Q: What is the target?

A: An RNA polymerase sigma factor from Lachnospiraceae, possibly just one domain of it. The site is mostly helical and mixes charged and hydrophobic side chains.

Q: What are the starting sequences?

A: The target: MAEEEKLLMRLKNRKRNAIDEAIEVYTPYLSTVLYNMLGNRLPKEDIEEILSDVFVTLWKNADTIDLEKGTLRAYLAAVARNFALKN

The binder, a nanobody numbered sequentially rather than by an antibody scheme: QVQLQESGGGLVQPGGSLRLSCAASGSISSILLSGWYRQTPGNQRELVATIWSGGSTIYADSLKGRFTISRENAENTVYLQMNSLKPEDTAIYYCKYFVLDDDDDLLLYWGQGTQVTVSS

Co-folded model of the target and the binder:
């Protein structure tokens, strides 16, 4: 909780190392989410593209994210699922 | 502006090894992802391997165990160690960088490609 709040505030402040940290923390989790959703139906290159799009979305939209309504990991999982459905 | 310099390709016999490298230079604030794709004539580029800024790696399933991606952060260089090469690995190999530049833009860069040929 406090770590997600600190990370989000650094993203909102455009600290360059915040996006690096978000990738480090959330890539294993989001890979699991996508594998559970997609199974073997998509090649791993599609998963890599979805993850890239998720982190672009995080970087661009950090100001709009409200942790009173949910966790950062839940937000990122929802974004990932949305990109996966567009495939 | 980011510049990519690929090296390490060439001709090798089946069972042999090659190590590809790709150095990135220029106005880079963060490297979010770097990696390798490959392409044969008439086909789309396919993933070989990527490494994310935190060290997580993604490999194509068919290459698991034969290829290893690694990164030298001090030199902004990504490497692909290719072992037990097969004729099917013959392709043009492209490095890819996804960076946050000094102007706060997320940009994708591709190398010019290096030929790898595996032939007896």
């Amino acid at each position: 909780m406090a770590e997600e709040e600190k990370l989000l505030m650094r993203l909102k402040n455009r600290k360059r190392n915040a996006i690096d940290e978000a990738i480090e923390v959330y890539t294993p989790y989001l890979s699991t989410v996508l594998y559970n959703m997609l199974g073997n139906r998509l090649p791993k290159e599609d998963i890599e593209e979805i993850l890239s799009d998720v982190f672009v979305t995080l970087w661009k939209n950090a100001d709009t994210i409200d942790l009173e309504k949910g966790t950062l990991r839940a937000y990122l999982a929802a974004v990932a699922r949305n990109f996966a459905l567009k495939n | 502006q980011v510049q990519l310099q690929e090296s390490g390709g060439g001709l090798v016999q089946p069972g042999g090894s090659l190590r590809l490298s790709c150095a990135a230079s220029g106005s880079i604030s963060s490297i979010l992802l770097s990696g390798w794709y490959r392409q044969t004539p008439g086909n789309q580029r396919e993933l070989v391997a990527t490494i994310w800024s935190g060290g997580s790696t993604i490999y194509a399933d068919s290459l698991k165990g034969r290829f290893t991606i690694s990164r030298e952060n001090a030199e902004n260089t990504v490497y692909l160690q290719m072992n037990s090469l097969k004729p099917e690995d013959t392709a043009i190999y492209y490095c890819k960088y996804f960076v946050l530049d000094d102007d706060d833009d997320l940009l994708l860069y591709w190398g010019q490609g290096t030929q790898v040929t595996v032939s007896s």

Every verdict on binding, like every structure, comes from computation rather than measurement. Mutations are in the binder, and each design is built on the best so far, the incumbent.

Q: Would p.Ile58Arg in CDR2 with p.Leu108Asn in CDR3 bind better or worse? What do the old residues touch?

A: The start has no reliable pose to read contacts from. The variant is predicted to bind far better and becomes the incumbent. Arg58 forms a salt bridge with target Glu48, hydrogen-bonds to target Ser31 and rests against target Lys44, while Asn108 makes no lasting contact. The arginine plausibly anchors the pose, though neither mutation is tested alone.

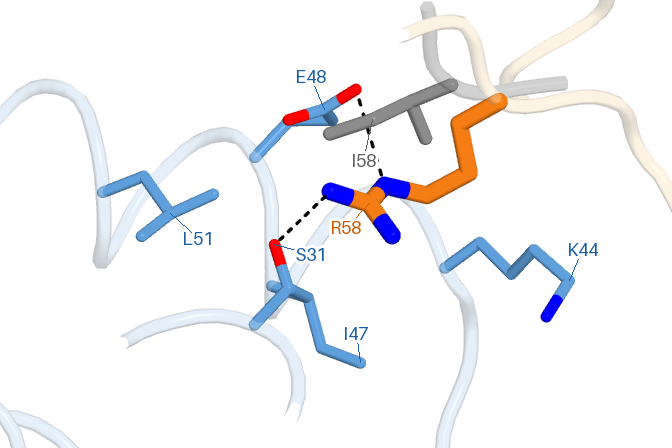
The p.Ile58Arg site near target Ser31, Lys44 and Glu48, with the old side chain gray, the new one orange and target residues blue. In every panel, a dashed line is a polar contact in that particular model; the discussion ignores those that don't recur across predictions.

Q: Next come p.Trp52Asn and p.Asp104Phe. Trp52 lies against target Ile23, Thr27, Glu48, Leu51 and Phe55, and Asp104 against target Trp59. Is this variant going to bind worse?

A: Yes, far worse in the prediction, with no dependable pose. Two sets of contacts are disturbed at once, and either could matter.

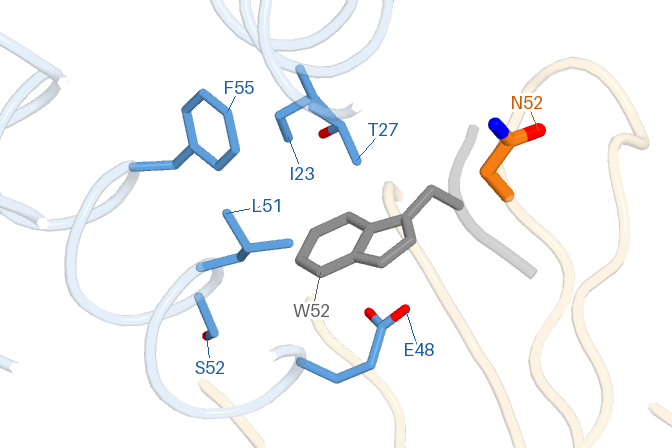
The p.Trp52Asn site with target Ile23, Thr27, Glu48, Leu51 and Phe55.

Q: Is p.Trp52Thr with p.Gly54Arg a poorer binder? It replaces the same tryptophan and a CDR2 glycine that grazes target Glu24.

A: No, it is predicted to be a better binder, and both mutations are kept. Arg54 forms a salt bridge with target Asp20 and lies along Glu21 and Glu24. Binder Thr52 and Ser56 hydrogen-bond to target Glu24, and binder Ser53 to target Asp20. A positive charge and several hydroxyls suit this acidic patch, probably outweighing the lost tryptophan packing.

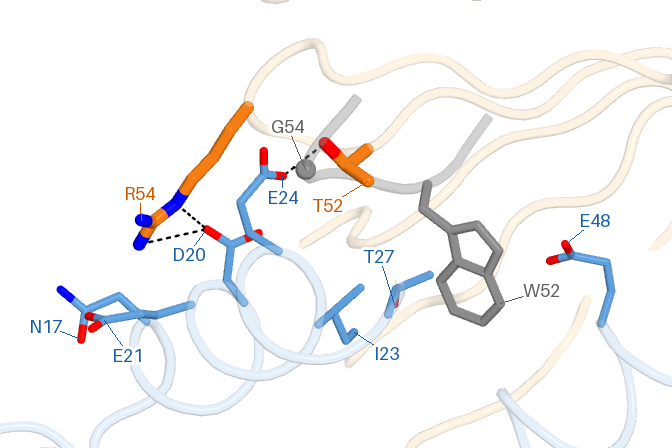
The p.Trp52Thr and p.Gly54Arg sites with target Asp20, Glu21, Ile23 and Glu24.

Q: Does p.Arg54Glu with p.Asp101Gly reduce binding? Arg54 holds that salt bridge, and Asp101 makes a backbone hydrogen bond to target Arg16.

A: Yes, predicted binding falls sharply and no clear pose emerges. Glutamate would likely be repelled by the acidic patch, and glycine may also loosen CDR3.

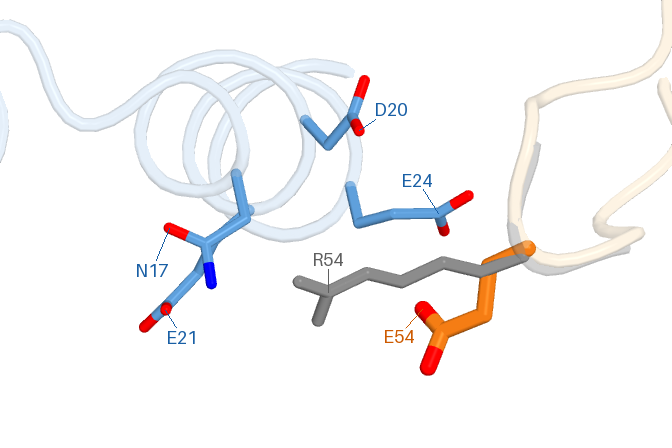
The p.Arg54Glu site with target Asn17, Asp20, Glu21 and Glu24.

Q: Would p.Ser53Arg with p.Tyr59Trp do better or worse? Ser53 hydrogen-bonds to target Asp20, and binder Tyr59 has no stable contact.

A: Neither; it is predicted to bind about the same, so the incumbent stays. Arg53 leans on target Asp20, and the new tryptophan finds no steady partner. Exchanging one contact for another seems to gain little.

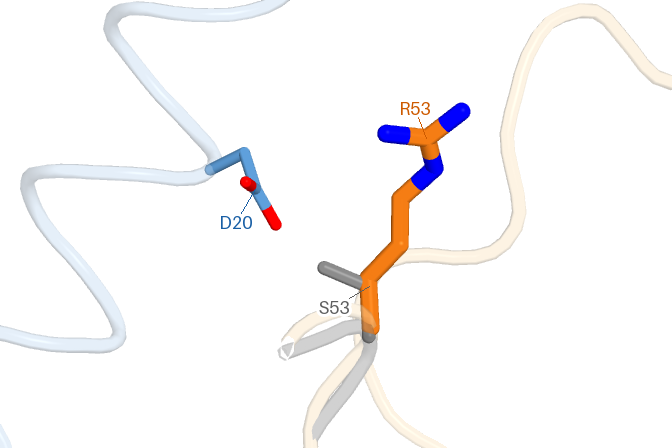
The p.Ser53Arg site beside target Asp20.

Q: In CDR3, Asp102 brushes target Arg16, and Leu106 sits against target Ile19, Val56 and Trp59. Is p.Asp102Leu with p.Leu106Asn going to bind worse?

A: Yes, much worse by prediction, and the pose becomes uncertain. A polar amide probably suits that hydrophobic patch poorly, though Leu102 may contribute.

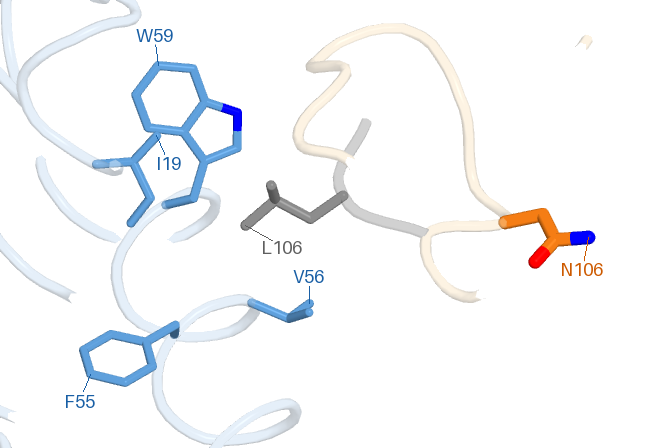
The p.Leu106Asn variant laid onto the incumbent's pose, with target Ile19, Phe55, Val56 and Trp59.

Q: Now p.Ser53Arg, again replacing the serine at target Asp20, joins p.Leu100Glu. Leu100 packs against target Arg16 and Trp59, with a backbone hydrogen bond to Arg16. Is this a poorer binder?

A: Yes, a far poorer one in the model. Glu100 gains a salt bridge to target Arg16 but gives up the leucine's packing and backbone bond. Arg53 bridges to target Asp20, while Arg54 stops doing so. Since Arg53 appears tolerated in the earlier pair, losing the leucine is the likelier cause.

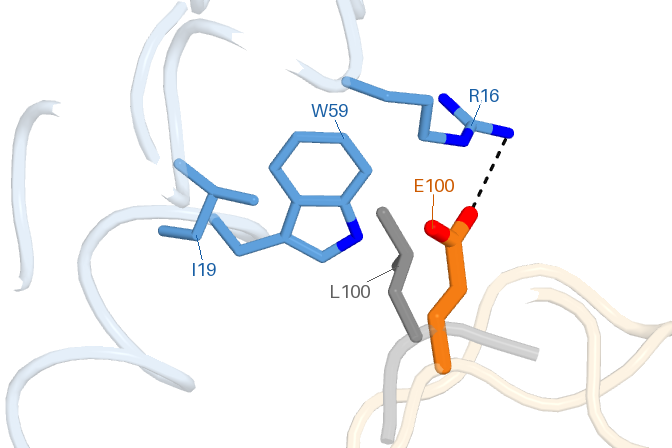
The p.Leu100Glu site with target Arg16, Ile19 and Trp59.

Q: Does p.Arg54Gly with p.Asp104Gly reduce binding? Arg54 pairs with target Asp20, while Asp104 now pairs with target Arg16 besides touching Trp59.

A: Yes, the predicted drop is large. Gly54 only skims target Glu24, and Gly104 keeps just a backbone hydrogen bond to target Trp59. Losing two salt bridges is a likely explanation.

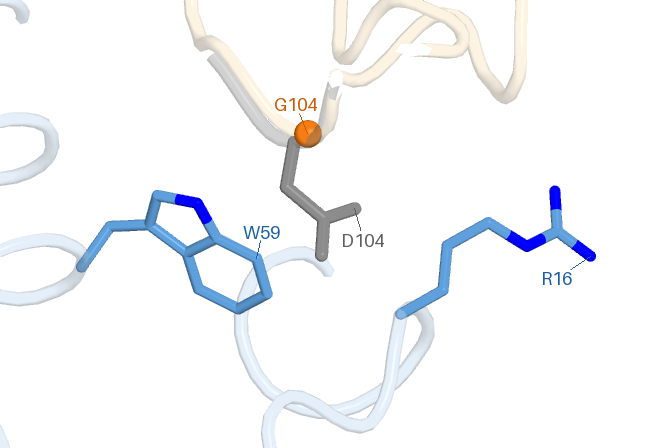
The p.Asp104Gly site with target Arg16 and Trp59.

Q: Would p.Arg54Pro with p.Arg58Lys bind better or worse? Arg54 covers the acidic patch, and Arg58 reaches target Thr27, Ser31 and Glu48.

A: Far worse than the incumbent, by prediction. Pro54 touches only target Glu24, binder Leu32 and Ser53 lose target Asp20, and Lys58 holds nothing consistently. Proline cannot form the salt bridge, and lysine may lack the reach and hydrogen-bonding range of arginine.

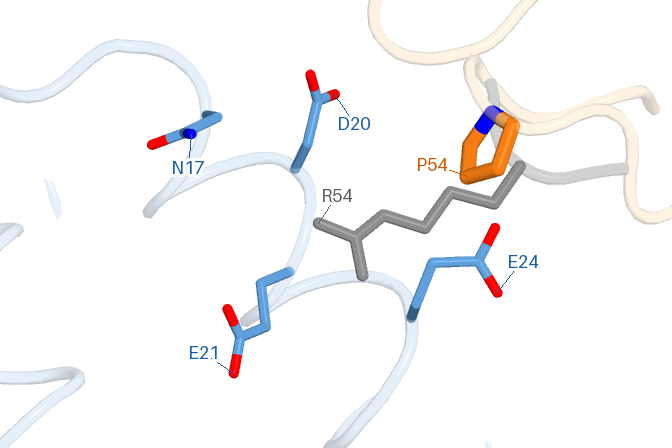
The p.Arg54Pro site with target Asp20, Glu21 and Glu24.

Q: Is p.Arg54Ser with p.Phe98Leu going to bind worse? Besides the arginine at target Asp20, it replaces a CDR3 ring nestled against target Ile23, Ser52 and Val56.

A: Yes, it is expected to be much worse. Ser54 hydrogen-bonds to target Glu24 but has no charge, and Leu98 hardly reaches target Ile23 and Val56. Both charge pairing and packing appear to suffer.

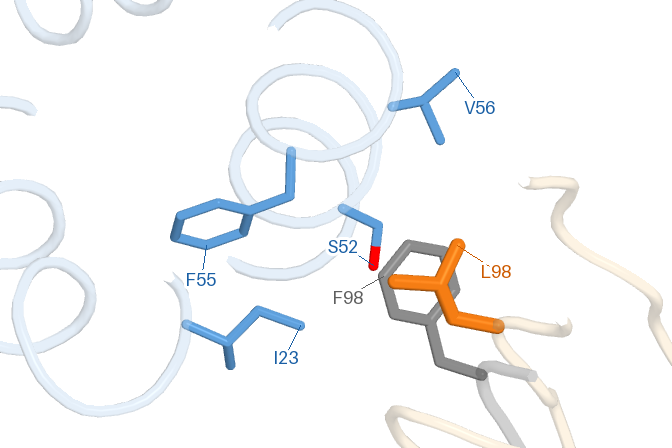
The p.Phe98Leu site with target Ile23, Ser52, Phe55 and Val56.

Q: Is p.Ser56Asn with p.Leu106Tyr a poorer binder? Ser56 hydrogen-bonds to target Glu24, and Leu106 meets target Ile19, Val56 and Trp59.

A: Yes, far poorer as modelled, with no trustworthy pose. Tyrosine may be too bulky or polar for the leucine's place, but the change at 56 could also be responsible.

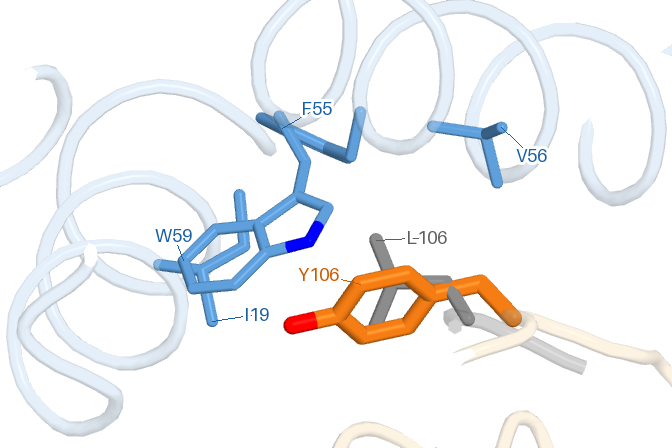
The p.Leu106Tyr site with target Ile19, Phe55, Val56 and Trp59.

Q: Does p.Leu33Ile with p.Asp101Gln reduce binding? Leu33 in CDR1 has no regular contact, and Asp101 bonds to target Arg16 through the backbone.

A: No, it increases predicted binding, and this design becomes the incumbent. Ile33 packs against target Ile23, Gln101 preserves the backbone bond, and Arg54 adds packing on target Asp20. The extra hydrophobic contact may help, as may shedding a negative charge near an acidic target.

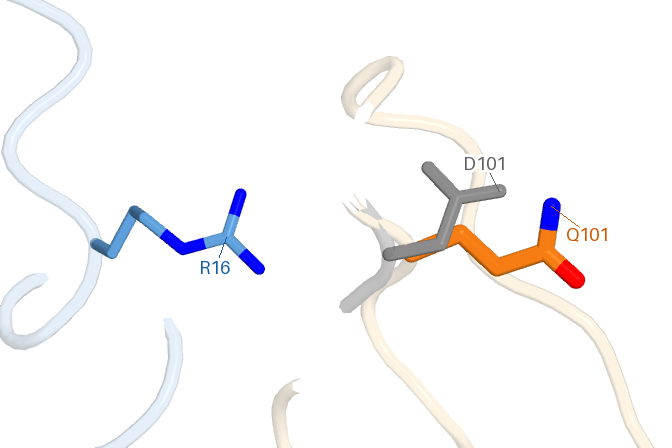
The p.Asp101Gln site beside target Arg16.

Q: Would p.Ser29Thr with p.Ser56Gly bind better or worse? These serines hydrogen-bond to target Arg16 and Glu24, respectively.

A: Worse, the prediction says. Thr29 keeps its bond and adds packing, but Gly56 scarcely meets target Glu24, and binder Leu100 loses its backbone bond to target Arg16. The missing hydrogen bonds plausibly explain the decline.

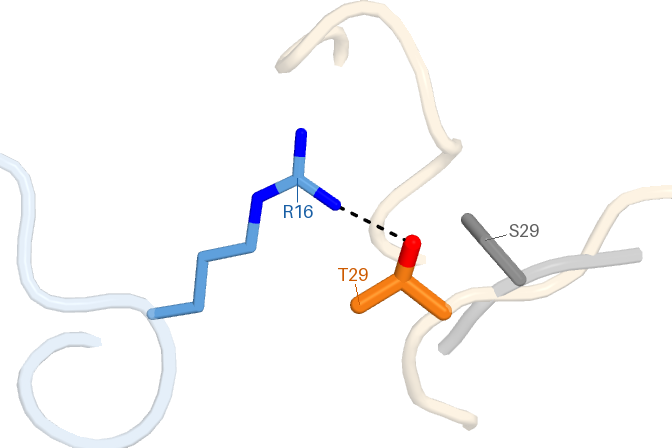
The p.Ser29Thr site beside target Arg16.

Q: Leu32 rests on target Ile19, Asp20 and Ile23, and Thr52 hydrogen-bonds to target Glu24. Is p.Leu32Ile with p.Thr52Ile going to bind worse?

A: Yes, by a wide predicted margin. Ile32 misses target Ile23, and Ile52 touches target Glu24 with no hydroxyl to offer. Arg54 switches its salt bridge from target Asp20 to Glu24, and Arg58 loses target Ser31. These modest changes seem to shift the whole fit.

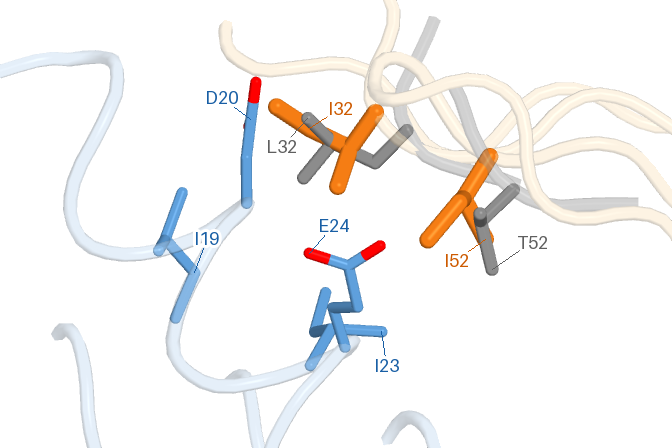
The p.Leu32Ile and p.Thr52Ile sites with target Ile19, Asp20, Ile23 and Glu24.

Q: Is p.Arg54Gly with p.Phe98Tyr a poorer binder? Arg54 pairs with target Asp20, and Phe98 contacts target Ile23, Ser52 and Val56.

A: Yes, it is computed to be far poorer and has no settled pose. Losing the arginine could suffice, so the cost of tyrosine's hydroxyl is unclear.

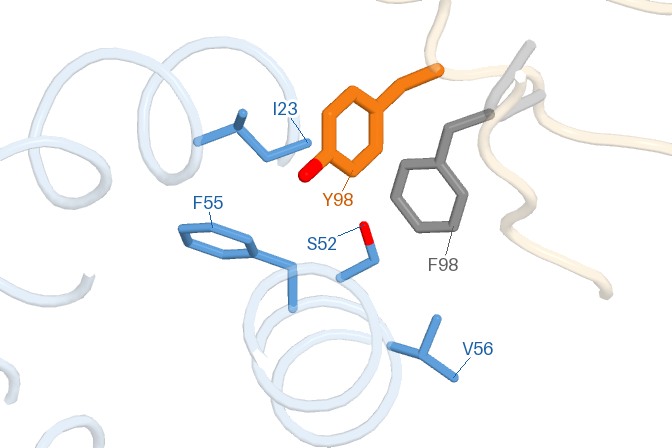
The p.Phe98Tyr site with target Ile23, Ser52, Phe55 and Val56.

Q: Does p.Leu32Met with p.Asn108His reduce binding? Leu32 spans target Ile19, Asp20 and Ile23, and Asn108 now hydrogen-bonds to target Ser52.

A: Yes, it reduces predicted binding. Met32 misses target Ile19, and His108 only brushes target Ser52. A new salt bridge between binder Asp61 and target Lys44 apparently does not compensate.

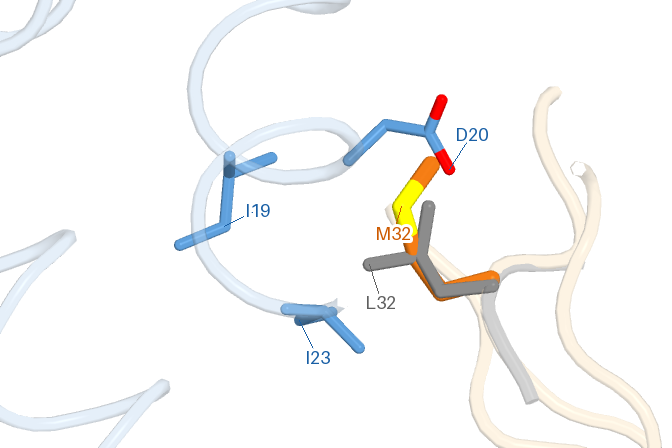
The p.Leu32Met site with target Ile19, Asp20 and Ile23.

Q: Would p.Phe98Met with p.Gln101His bind better or worse? Phe98 lies on target Ile23, Ser52 and Val56, and Gln101 has the backbone bond to target Arg16.

A: Worse than the incumbent in the model. His101 retains that bond, but Met98 reaches only target Ser52. Binder Ser29 loses its hydrogen bond to target Arg16, and Arg54 its salt bridge to target Asp20. Methionine probably fills the space less well than a ring.

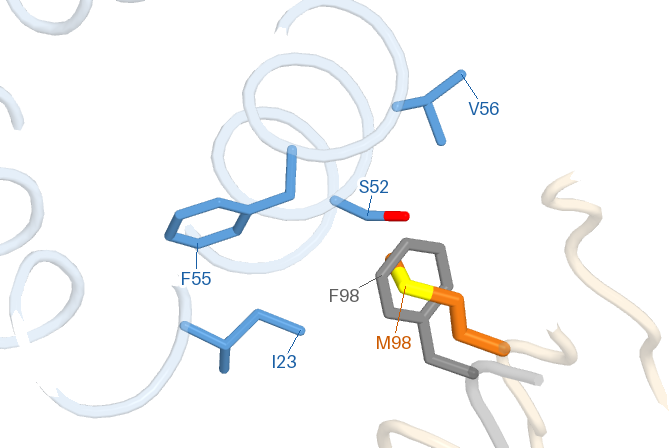
The p.Phe98Met site with target Ile23, Ser52, Phe55 and Val56.

Q: Is p.Phe98Ala with p.Asp104Asn going to bind worse? It replaces that same ring and the aspartate that bonds to target Arg16 and Trp59.

A: Yes, far worse by prediction, with no convincing pose. Alanine likely leaves a gap, and asparagine lacks the charge for a salt bridge.

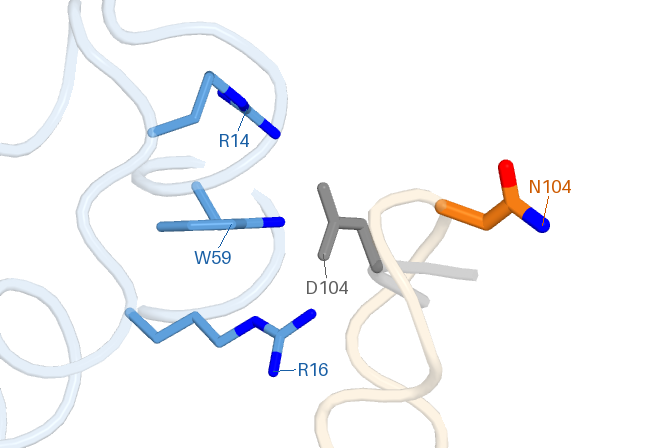
The p.Asp104Asn site with target Arg14, Arg16 and Trp59.

Q: Which design is best overall?

A: The one carrying p.Leu33Ile, p.Trp52Thr, p.Gly54Arg, p.Ile58Arg, p.Asp101Gln and p.Leu108Asn. It has a confidently modelled interface and is predicted to bind far better than the start.

Its sequence: QVQLQESGGGLVQPGGSLRLSCAASGSISSILISGWYRQTPGNQRELVATITSRGSTRYADSLKGRFTISRENAENTVYLQMNSLKPEDTAIYYCKYFVLQDDDDLLNYWGQGTQVTVSS

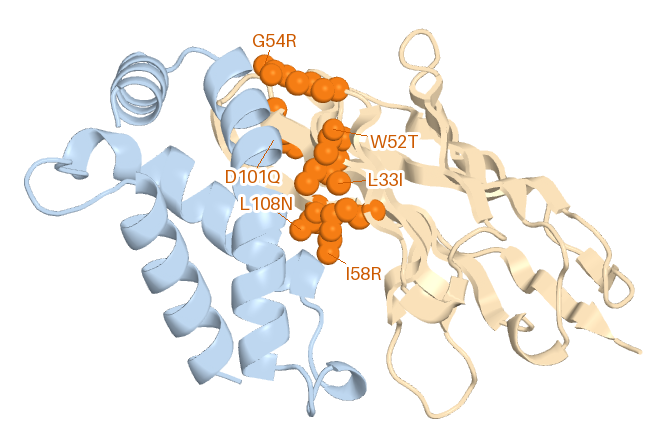
The final complex, with the target pale blue, the binder pale orange and side chains that differ from the start as orange spheres.

Q: What does this target want from a binder?

A: Because the mutations come in pairs, individual preferences are inferences. The predictions favor arginines at binder positions 54 and 58, facing target Asp20 and Glu48, and small hydroxyl side chains at 52 and 56 for target Glu24. Binder Asp104 and Ser29 engage target Arg16, while framework Lys96 pairs with target Glu49.

They also favor closely fitting hydrophobic side chains, binder Leu32, Ile33, Phe98, Leu100 and Leu106, over target Ile19, Ile23, Val56 and Trp59. Binder positions 53 and 59 look more tolerant, and 101 bonds through its backbone.

The changes to avoid, on these predictions, are removing either arginine or the charge at 104, putting polar groups at 100 or 106, and reshaping Leu32 or Phe98, even conservatively.